Side chain choices for a nanobody against a predicted Clostridium ribosomal protein

A loop lysine, held between acidic side chains of the starting nanobody, was the most distinctive residue of this site. It belonged to the target, a predicted ribosomal protein from Clostridium, or possibly one domain of it. All structures and binding changes described here were computed, with nothing measured at the bench.

Target sequence: MKNKFLGFIGLIKRAGKLLEGYNICEEKIKKNKVYFIVMCHDISENTWNKFLNYSNKYKIPIAKLSYSKEELGNAIGTKEIKVVGVADKNMGKKLYDLWQKEEKL

Starting nanobody: EVQLVESGGGVVQPGRSLRLSCAASGFTLSLNFISWVRQAPGKGLEWIGDIYLADTTNYNPSLKSLVTISRDDSTNTLYLQMNSLRAEDTAIYYCAKEDGPFGPGFDLWGKGTLVTVSS

Computed backbone of the complex, before any changes:
Amino acid sequence: MKNKFLGFIGLIKRAGKLLEGYNICEEKIKKNKVYFIVMCHDISENTWNKFLNYSNKYKIPIAKLSYSKEELGNAIGTKEIKVVGVADKNMGKKLYDLWQKEEKL
Amino acid sequence: EVQLVESGGGVVQPGRSLRLSCAASGFTLSLNFISWVRQAPGKGLEWIGDIYLADTTNYNPSLKSLVTISRDDSTNTLYLQMNSLRAEDTAIYYCAKEDGPFGPGFDLWGKGTLVTVSS
């Protein structure tokens, strides 16, 4: 079975609604233009804490995935990536719901 | 089904402490922004504080010294510890799930638990 979570991230990118990387995610969360931010399993503690603070301040959910930077990167056709964000409310909600279901498994 | 159920309210004397509980079913508390909110007789809703991932908490500045919010992930239960209770703390206390950036306000409320502070 295809991984629904990573597959949907790929769809968000093809729709032009994926924010790729630390800098753009940081910029857009401050402008209230991000609906969900996900980070790879091997994200540094400093980066995680930075986005946790933004999450609390701007009320934007975040997740640390069980996927490595390489696995996350492969889902969007890159070698690696550590931080991505969703710039669309409906797609952000869908990915967030998939995340909550995956976490229960 | 998805629900929040508060408990632990009752009549307490001024100056005493009380811990309220909020049991969640059908969803994981730690993956959501969850608030405590209260409503005193004849008054509007007053936000007490919230809790999120990694036990990150925010409090109403006027109540910060009197309350502590915590969560037990193994029982999916949220707590509100209240200290040095006063008559003005008499209220119905609710826990509520925030909709976050996906919608306005709260999308799930508990039934509330009544706290009466009186001698």
């Amino acid at each position: 079975m295809k991984n629904k979570f990573l597959g949907f991230i790929g769809l968000i990118k093809r729709a032009g609604k994926l924010l790729e990387g630390y800098n753009i995610c940081e910029e857009k969360i401050k402008k209230n233009k991000v609906y969900f931010i996900v980070m790879c399993h091997d994200i540094s503690e400093n980066t995680w804490n930075k986005f946790l603070n933004y999450s609390n301040k701007y009320k934007i959910p975040i997740a640390k995935l069980s996927y490595s930077k390489e696995e996350l990167g492969n889902a969007i056709g890159t070698k690696e990536i550590k931080v991505v964000g969703v710039a669309d409310k409906n797609m952000g909600k869908k990915l967030y719901d998939l995340w909550q279901k995956e976490e229960k498994l | 089904e998805v629900q929040l159920v508060e408990s632990g309210g009752g009549v307490v004397q001024p100056g005493r402490s009380l811990r309220l509980s909020c049991a969640a079913s059908g969803f994981t508390l730690s993956l959501n922004f969850i608030s405590w909110v209260r409503q005193a007789p004849g008054k509007g809703l007053e936000w007490i504080g919230d809790i999120y991932l990694a036990d990150t908490t925010n409090y109403n500045p006027s109540l910060k010294s009197l309350v502590t919010i915590s969560r037990d992930d193994s029982t999916n239960t949220l707590y509100l510890q209240m200290n040095s209770l006063r008559a003005e703390d008499t209220a119905i206390y609710y826990c509520a799930k925030e909709d976050g950036p996906f919608g306005p306000g709260f999308d799930l409320w508990g039934k509330g638990t009544l706290v009466t502070v009186s001698s």

Numbering is sequential along each chain and follows no antibody scheme. The lysine, target Lys59, formed salt bridges with binder Asp50 and Glu98. Among the nanobody's binding loops, CDR1 met the target helix carrying Tyr96 and Gln100, CDR2 met the helix carrying Leu52 and Asn56, and CDR3 covered a patch around Tyr35 and Pro61. Each design was made from, and compared with, the best so far, called the incumbent.

1. N32S shortened a CDR1 asparagine that hydrogen-bonded to target Tyr96 and Gln100. Predicted affinity was lower, and the starting design remained the incumbent. No reliable pose emerged, but serine was probably too short to reach the same partners.

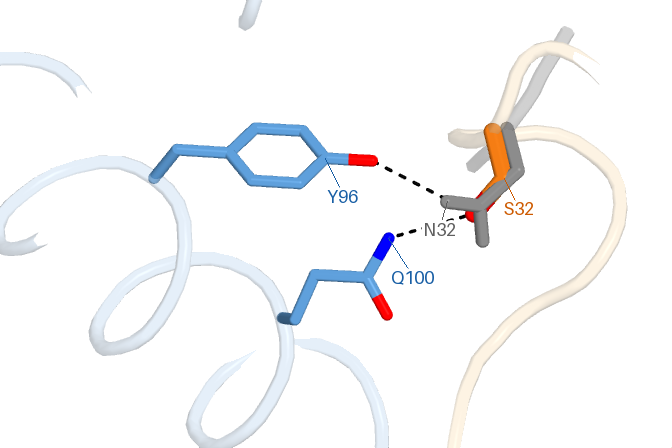
N32S is shown with the old side chain in gray, the new one in orange, and target Tyr96 and Gln100 in blue. These views use one predicted model apiece and draw its polar contacts as dashes; the text goes by what most predictions agree on, which may be fewer bonds.

2. F33D+E98Y+F102W altered CDR1 and CDR3. Binder Phe33 had rested on target Lys59 and Ile60, Glu98 had paired with Lys59, and Phe102 had lain among target Tyr35, Pro61, Gly92, Lys93 and Tyr96. The calculation disfavored this design and left its placement uncertain. Lost packing or the lost salt bridge could have contributed, though no change was isolated.

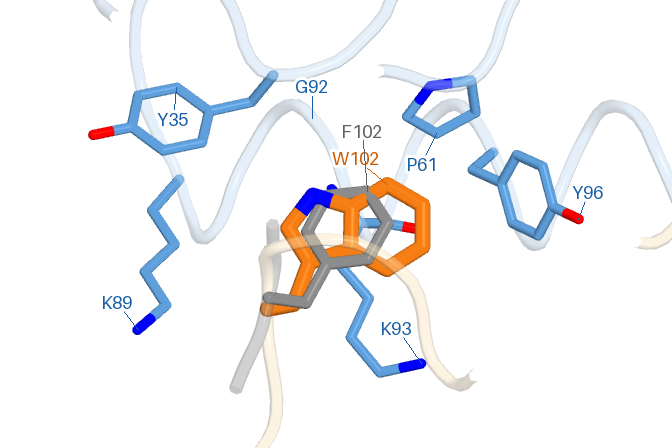
F102W is shown among target Tyr35, Pro61, Lys93 and Tyr96.

3. F33Y+P101W+F102K replaced the same phenylalanines along with CDR3 Pro101, which sat against target Tyr35, Ile60 and Pro61. By the model, this design was far less likely to bind. Its contacts could not be trusted, but added bulk and charge plausibly suited this largely nonpolar patch poorly.

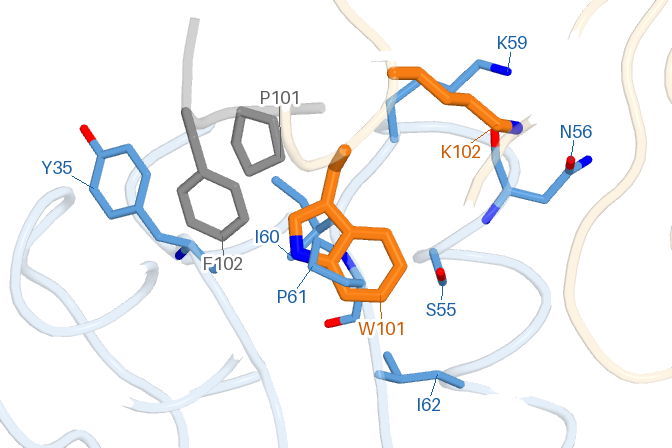
F102K and P101W are laid onto the earlier design's pose, near target Tyr35, Lys59, Ile60 and Pro61.

4. L31T+T56I+E98Q changed every binding loop. Binder Leu31 had touched target Glu103 and hydrogen-bonded through its backbone to Tyr96, while Thr56 had met target Asn56 and Glu98 had paired with Lys59. The combination was predicted to diminish binding and gave no dependable pose. Neutralizing a partner of the lysine was one possible cause among several.

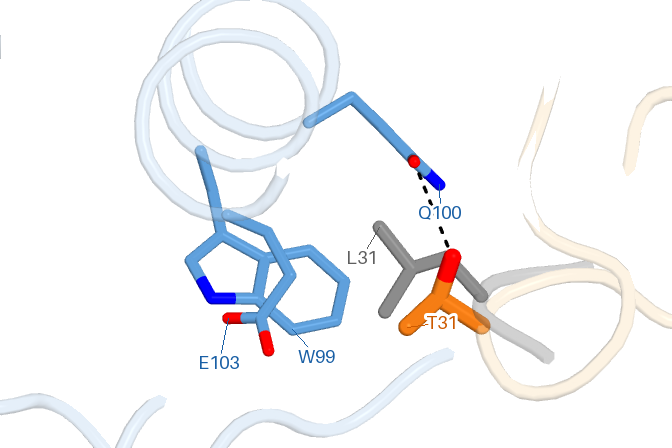
L31T is shown beside target Trp99, Gln100 and Glu103.

5. P101F put an aromatic ring where the CDR3 proline had met target Tyr35, Ile60 and Pro61. Predicted affinity was much lower. The nanobody could not be placed with confidence, and the simplest inference was that this position lacked room for so large a side chain.

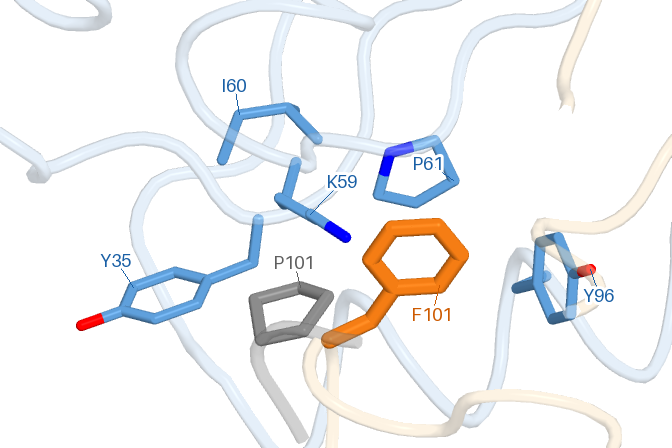
P101F is shown with target Tyr35, Lys59, Ile60 and Pro61.

6. P101V gave the same position, against target Tyr35, Ile60 and Pro61, a small branched side chain. The calculation favored it, and it became the incumbent. Val101 kept the packing on Tyr35 and Ile60 and formed a hydrogen bond between its own backbone and that of target Lys59. Unlike proline, valine has a backbone NH to donate, and unlike phenylalanine it is compact, which together may explain the gain. Elsewhere, binder Phe33 gained contact with target Asn56, and binder Tyr52 settled against target Ile62.

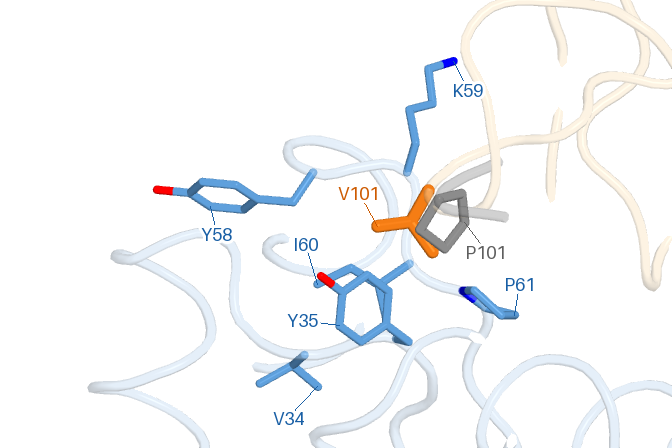
P101V is shown with target Val34, Tyr35, Lys59, Ile60 and Pro61.

7. L31I+T56V+G100V placed a branched nonpolar residue in each loop. Binder Leu31 had contacted target Tyr96 and Glu103, Thr56 had both touched and hydrogen-bonded to target Asn56, and Gly100 had only grazed target Lys59. The model made this design much less likely to bind. With no credible pose, the loss could not be assigned to any one change.

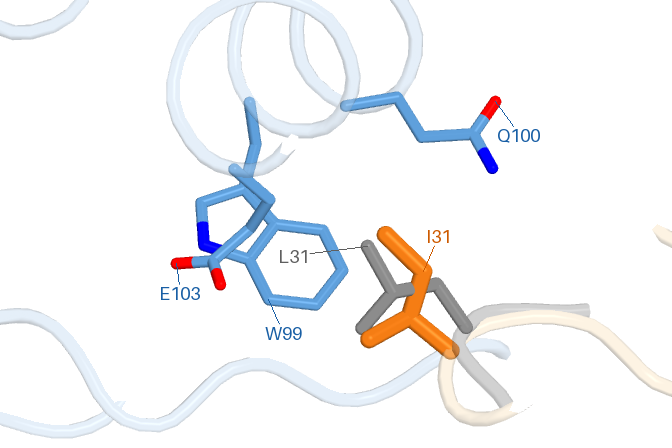
L31I is shown beside target Trp99, Gln100 and Glu103.

8. G100V alone added a side chain to the CDR3 glycine that skimmed target Lys59. It was strongly disfavored by the calculation, and no trustworthy contacts were obtained. Glycine allows backbone angles that are difficult for valine, so in this sequence context the change may have disturbed the loop.

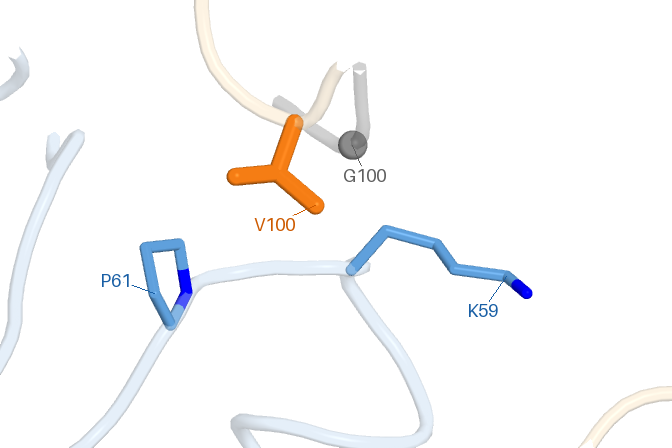
G100V is shown near target Lys59 and Pro61.

9. G26S changed a CDR1 glycine whose backbone hydrogen-bonded to target Lys104. Predicted affinity was essentially unchanged, and the incumbent stayed. Ser26 merely brushed Lys104, suggesting that this bond near the end of the target chain contributed little.

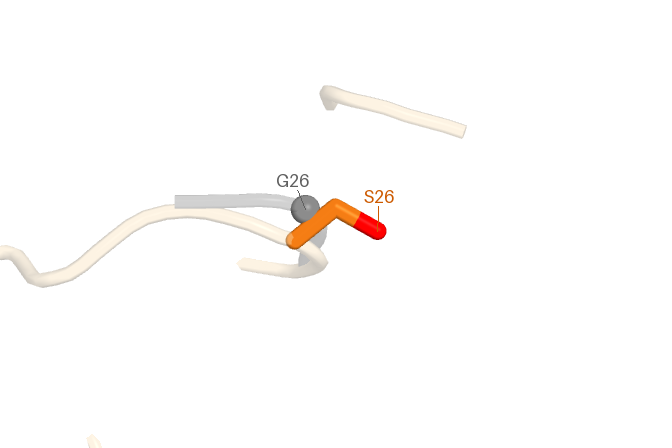
G26S is shown with no target residue close enough to be drawn.

10. F102W, on its own, enlarged the CDR3 ring lodged among target Tyr35, Pro61, Gly92, Lys93 and Tyr96. It was predicted to diminish binding sharply. The pose was uncertain, but the result implied that being aromatic was not enough, and that the indole was probably the wrong size or shape.

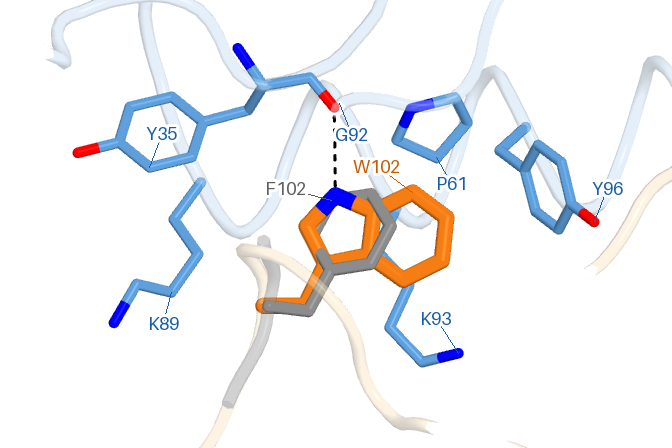
F102W is shown with target Tyr35, Pro61, Gly92, Lys93 and Tyr96.

11. F33M exchanged the CDR1 ring lying on target Asn56 and Lys59 for a flexible nonpolar chain. Predicted affinity fell steeply, and no convincing complex formed in the model. A flat, rigid ring may support the hydrocarbon part of the lysine in a way that methionine cannot.

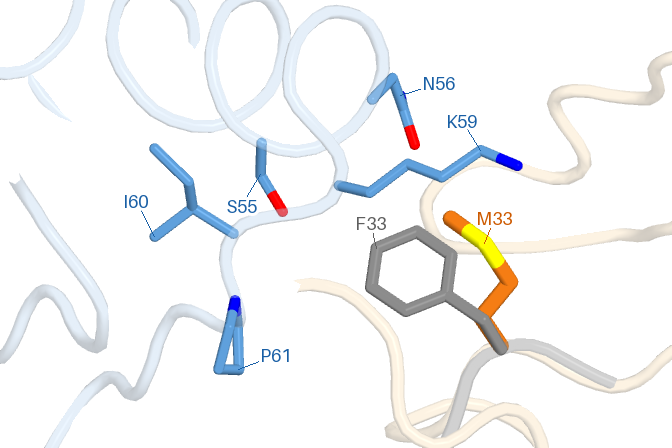
F33M is shown with target Ser55, Asn56, Lys59 and Ile60.

12. F102E put an acid in place of the CDR3 phenylalanine, whose target neighbors included Tyr35, Pro61, Lys93 and Tyr96. This design was far less likely to bind, by the model, and had no reliable pose. Despite the nearby lysine, the pocket seemed to need nonpolar packing, and burying a carboxylate is generally costly.

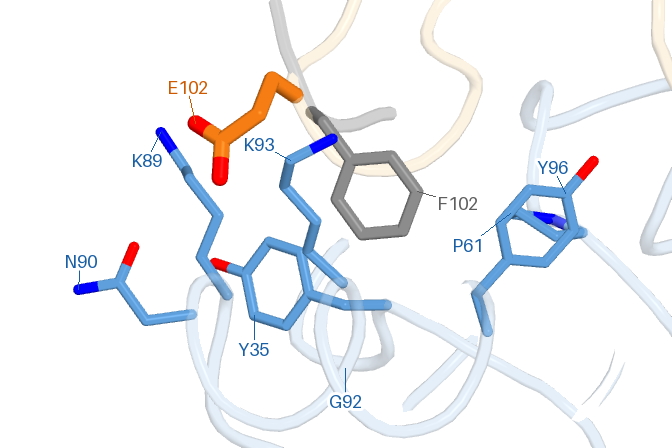
F102E is shown among target Tyr35, Pro61, Lys89, Lys93 and Tyr96.

13. A54F enlarged a CDR2 alanine that lay just within reach of target Leu52. The calculation disfavored it heavily. No dependable contacts were available to explain this, although the ring may have crowded the facing helix or distorted its own loop.

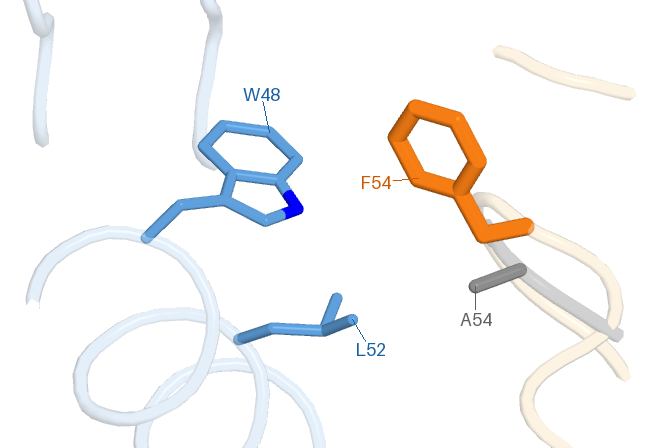
A54F is shown near target Trp48 and Leu52.

14. L31I+D55G+G100V changed binder Leu31, beside target Tyr96 and Glu103, and Gly100, at the edge of target Lys59, together with CDR2 Asp55, which had no lasting target contact. Predicted affinity was much lower, and the placement was unresolved. The outcome resembled that of G100V alone, so it said little about the other changes.

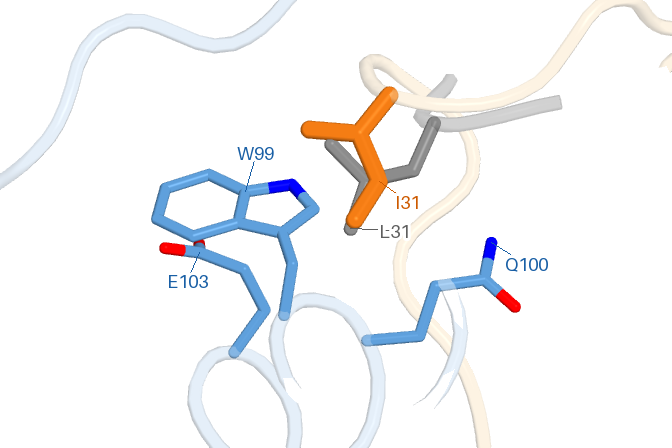
L31I is shown with target Trp99, Gln100 and Glu103.

15. L31T+T56I+V101P replaced binder Leu31, next to target Tyr96 and Glu103, and Thr56, bonded to target Asn56. It also restored proline where Val101 had met target Tyr35, Ile60 and Lys59. The set was predicted to diminish binding greatly and yielded no firm pose. Proline's missing backbone NH probably played a part, but the other changes could also have mattered.

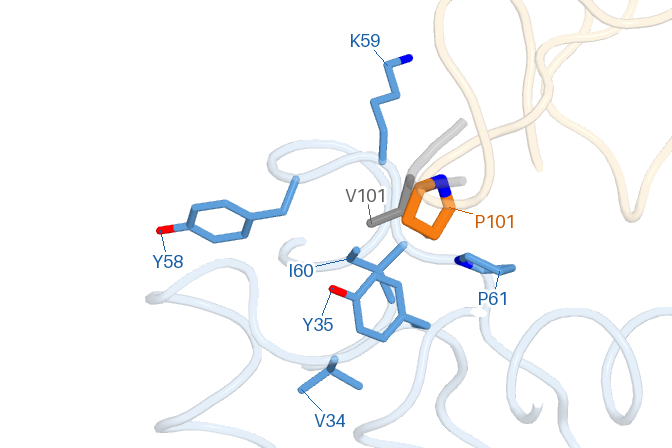
V101P is shown with target Tyr35, Lys59, Ile60 and Pro61.

16. L31I+D99R+G100V reversed the charge of CDR3 Asp99, which had no consistent target partner. It again changed binder Leu31, by target Tyr96 and Glu103, and Gly100, by target Lys59. By the model, this design was far more likely to bind, and it became the incumbent. Ile31 lay against target Trp99, Gln100 and Glu103, and Val100 against Lys59, while Arg99 made no persistent contact. The added packing plausibly helped, yet L31I and G100V had also appeared together in the strongly disfavored designs 7 and 14. The contacts did not explain the difference. Arg99 may have influenced loop shape or overall charge, but it was never tested alone.

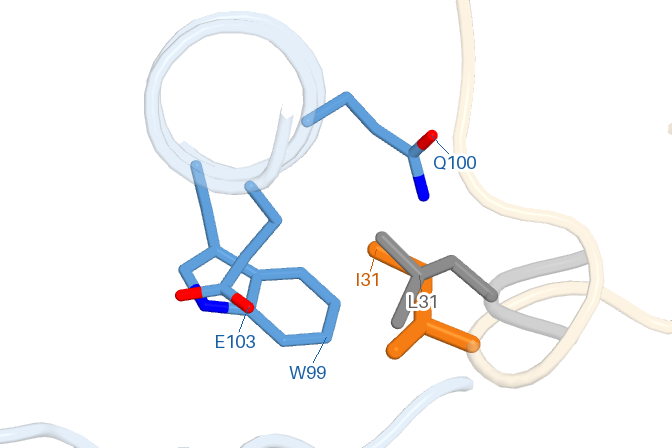
L31I is shown next to target Trp99, Gln100 and Glu103.

17. Y52F removed the hydroxyl from a CDR2 tyrosine that leaned on target Leu52 and hydrogen-bonded to target Ser55 and the backbone of Ile62. Predicted affinity stayed about level, so the incumbent kept its tyrosine. Phe52 rested against Leu52 and Ile62, suggesting that ring packing mattered more than the hydrogen bonds, or made up for their loss.

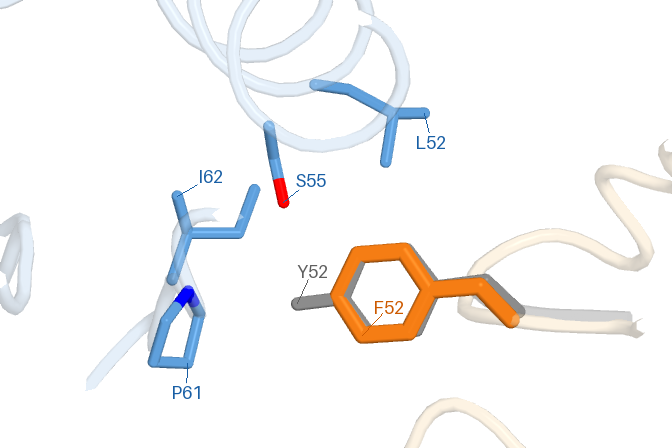
Y52F is shown with target Leu52, Ser55, Pro61 and Ile62.

18. T56G removed a CDR2 side chain that, in this incumbent, only lightly met target Leu52 and Asn56. The calculation disfavored the change, and it was dropped. Gly56 retained just a glancing contact with Asn56. Less surface against the helix and a more flexible loop were both plausible costs.

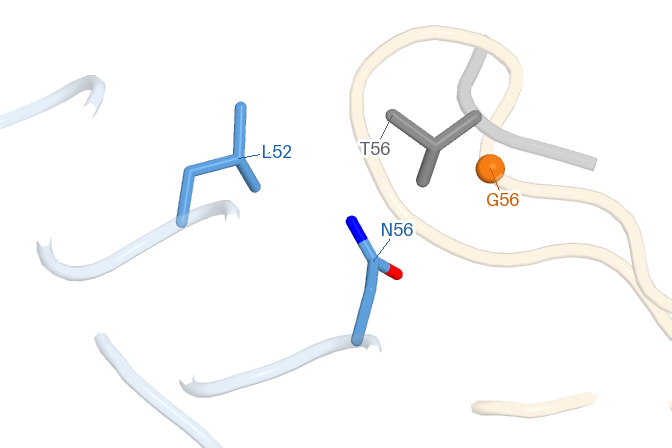
T56G is shown beside target Leu52 and Asn56.

19. T56V swapped a hydroxyl for a methyl group on the same threonine, at the fringe of target Leu52 and Asn56. It was predicted to boost binding and was carried forward. Val56 made fuller contact with both residues, although binder Leu53 lost its contact with Leu52. Taken with the glycine result, this suggested a preference for a compact nonpolar side chain. The same change had been part of design 7, where its companions may have masked any benefit.

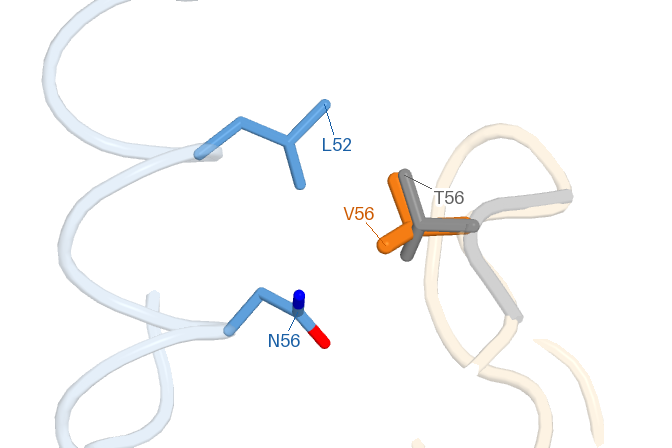
T56V is shown beside target Leu52 and Asn56.

Design 19 was the best overall. It carried L31I+T56V+D99R+G100V+P101V, its modelled interface was confident, and its predicted affinity was far higher than that of the starting nanobody.

Final nanobody: EVQLVESGGGVVQPGRSLRLSCAASGFTLSINFISWVRQAPGKGLEWIGDIYLADVTNYNPSLKSLVTISRDDSTNTLYLQMNSLRAEDTAIYYCAKERVVFGPGFDLWGKGTLVTVSS

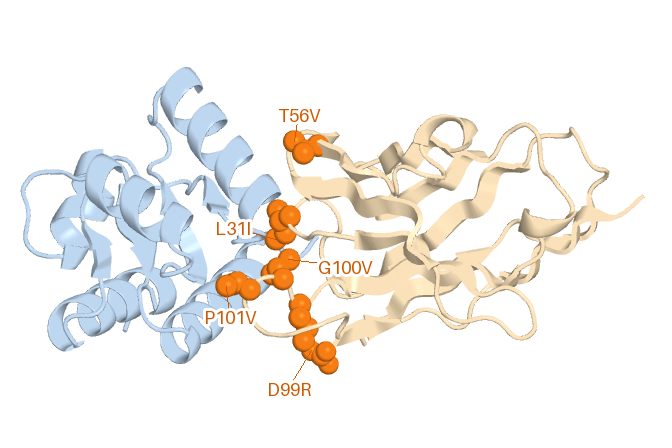
The whole final complex is shown with the target in pale blue, the binder in pale orange, and the side chains that differ from the start as orange spheres.

Against this target, the predictions favored a binder that surrounded target Lys59, with acids at binder positions 50 and 98, phenylalanine at 33, and a valine at 101 that bonded to the lysine's backbone. They favored phenylalanine at 102 for the pocket lined by target Tyr35, Pro61 and Tyr96, and asparagine at 32 for reaching target Tyr96 and Gln100. Along the helix bearing target Leu52 and Asn56, valine was preferred at binder position 56, and either tyrosine or phenylalanine served at 52. Binder Ile31, Arg99 and Val100 were favored as a set, whereas Val100 alone was strongly disfavored. The changes to avoid, by the same calculations, were large rings at 54 or 101, tryptophan or a charged residue at 102, methionine at 33, and shortened side chains at 32 or 56.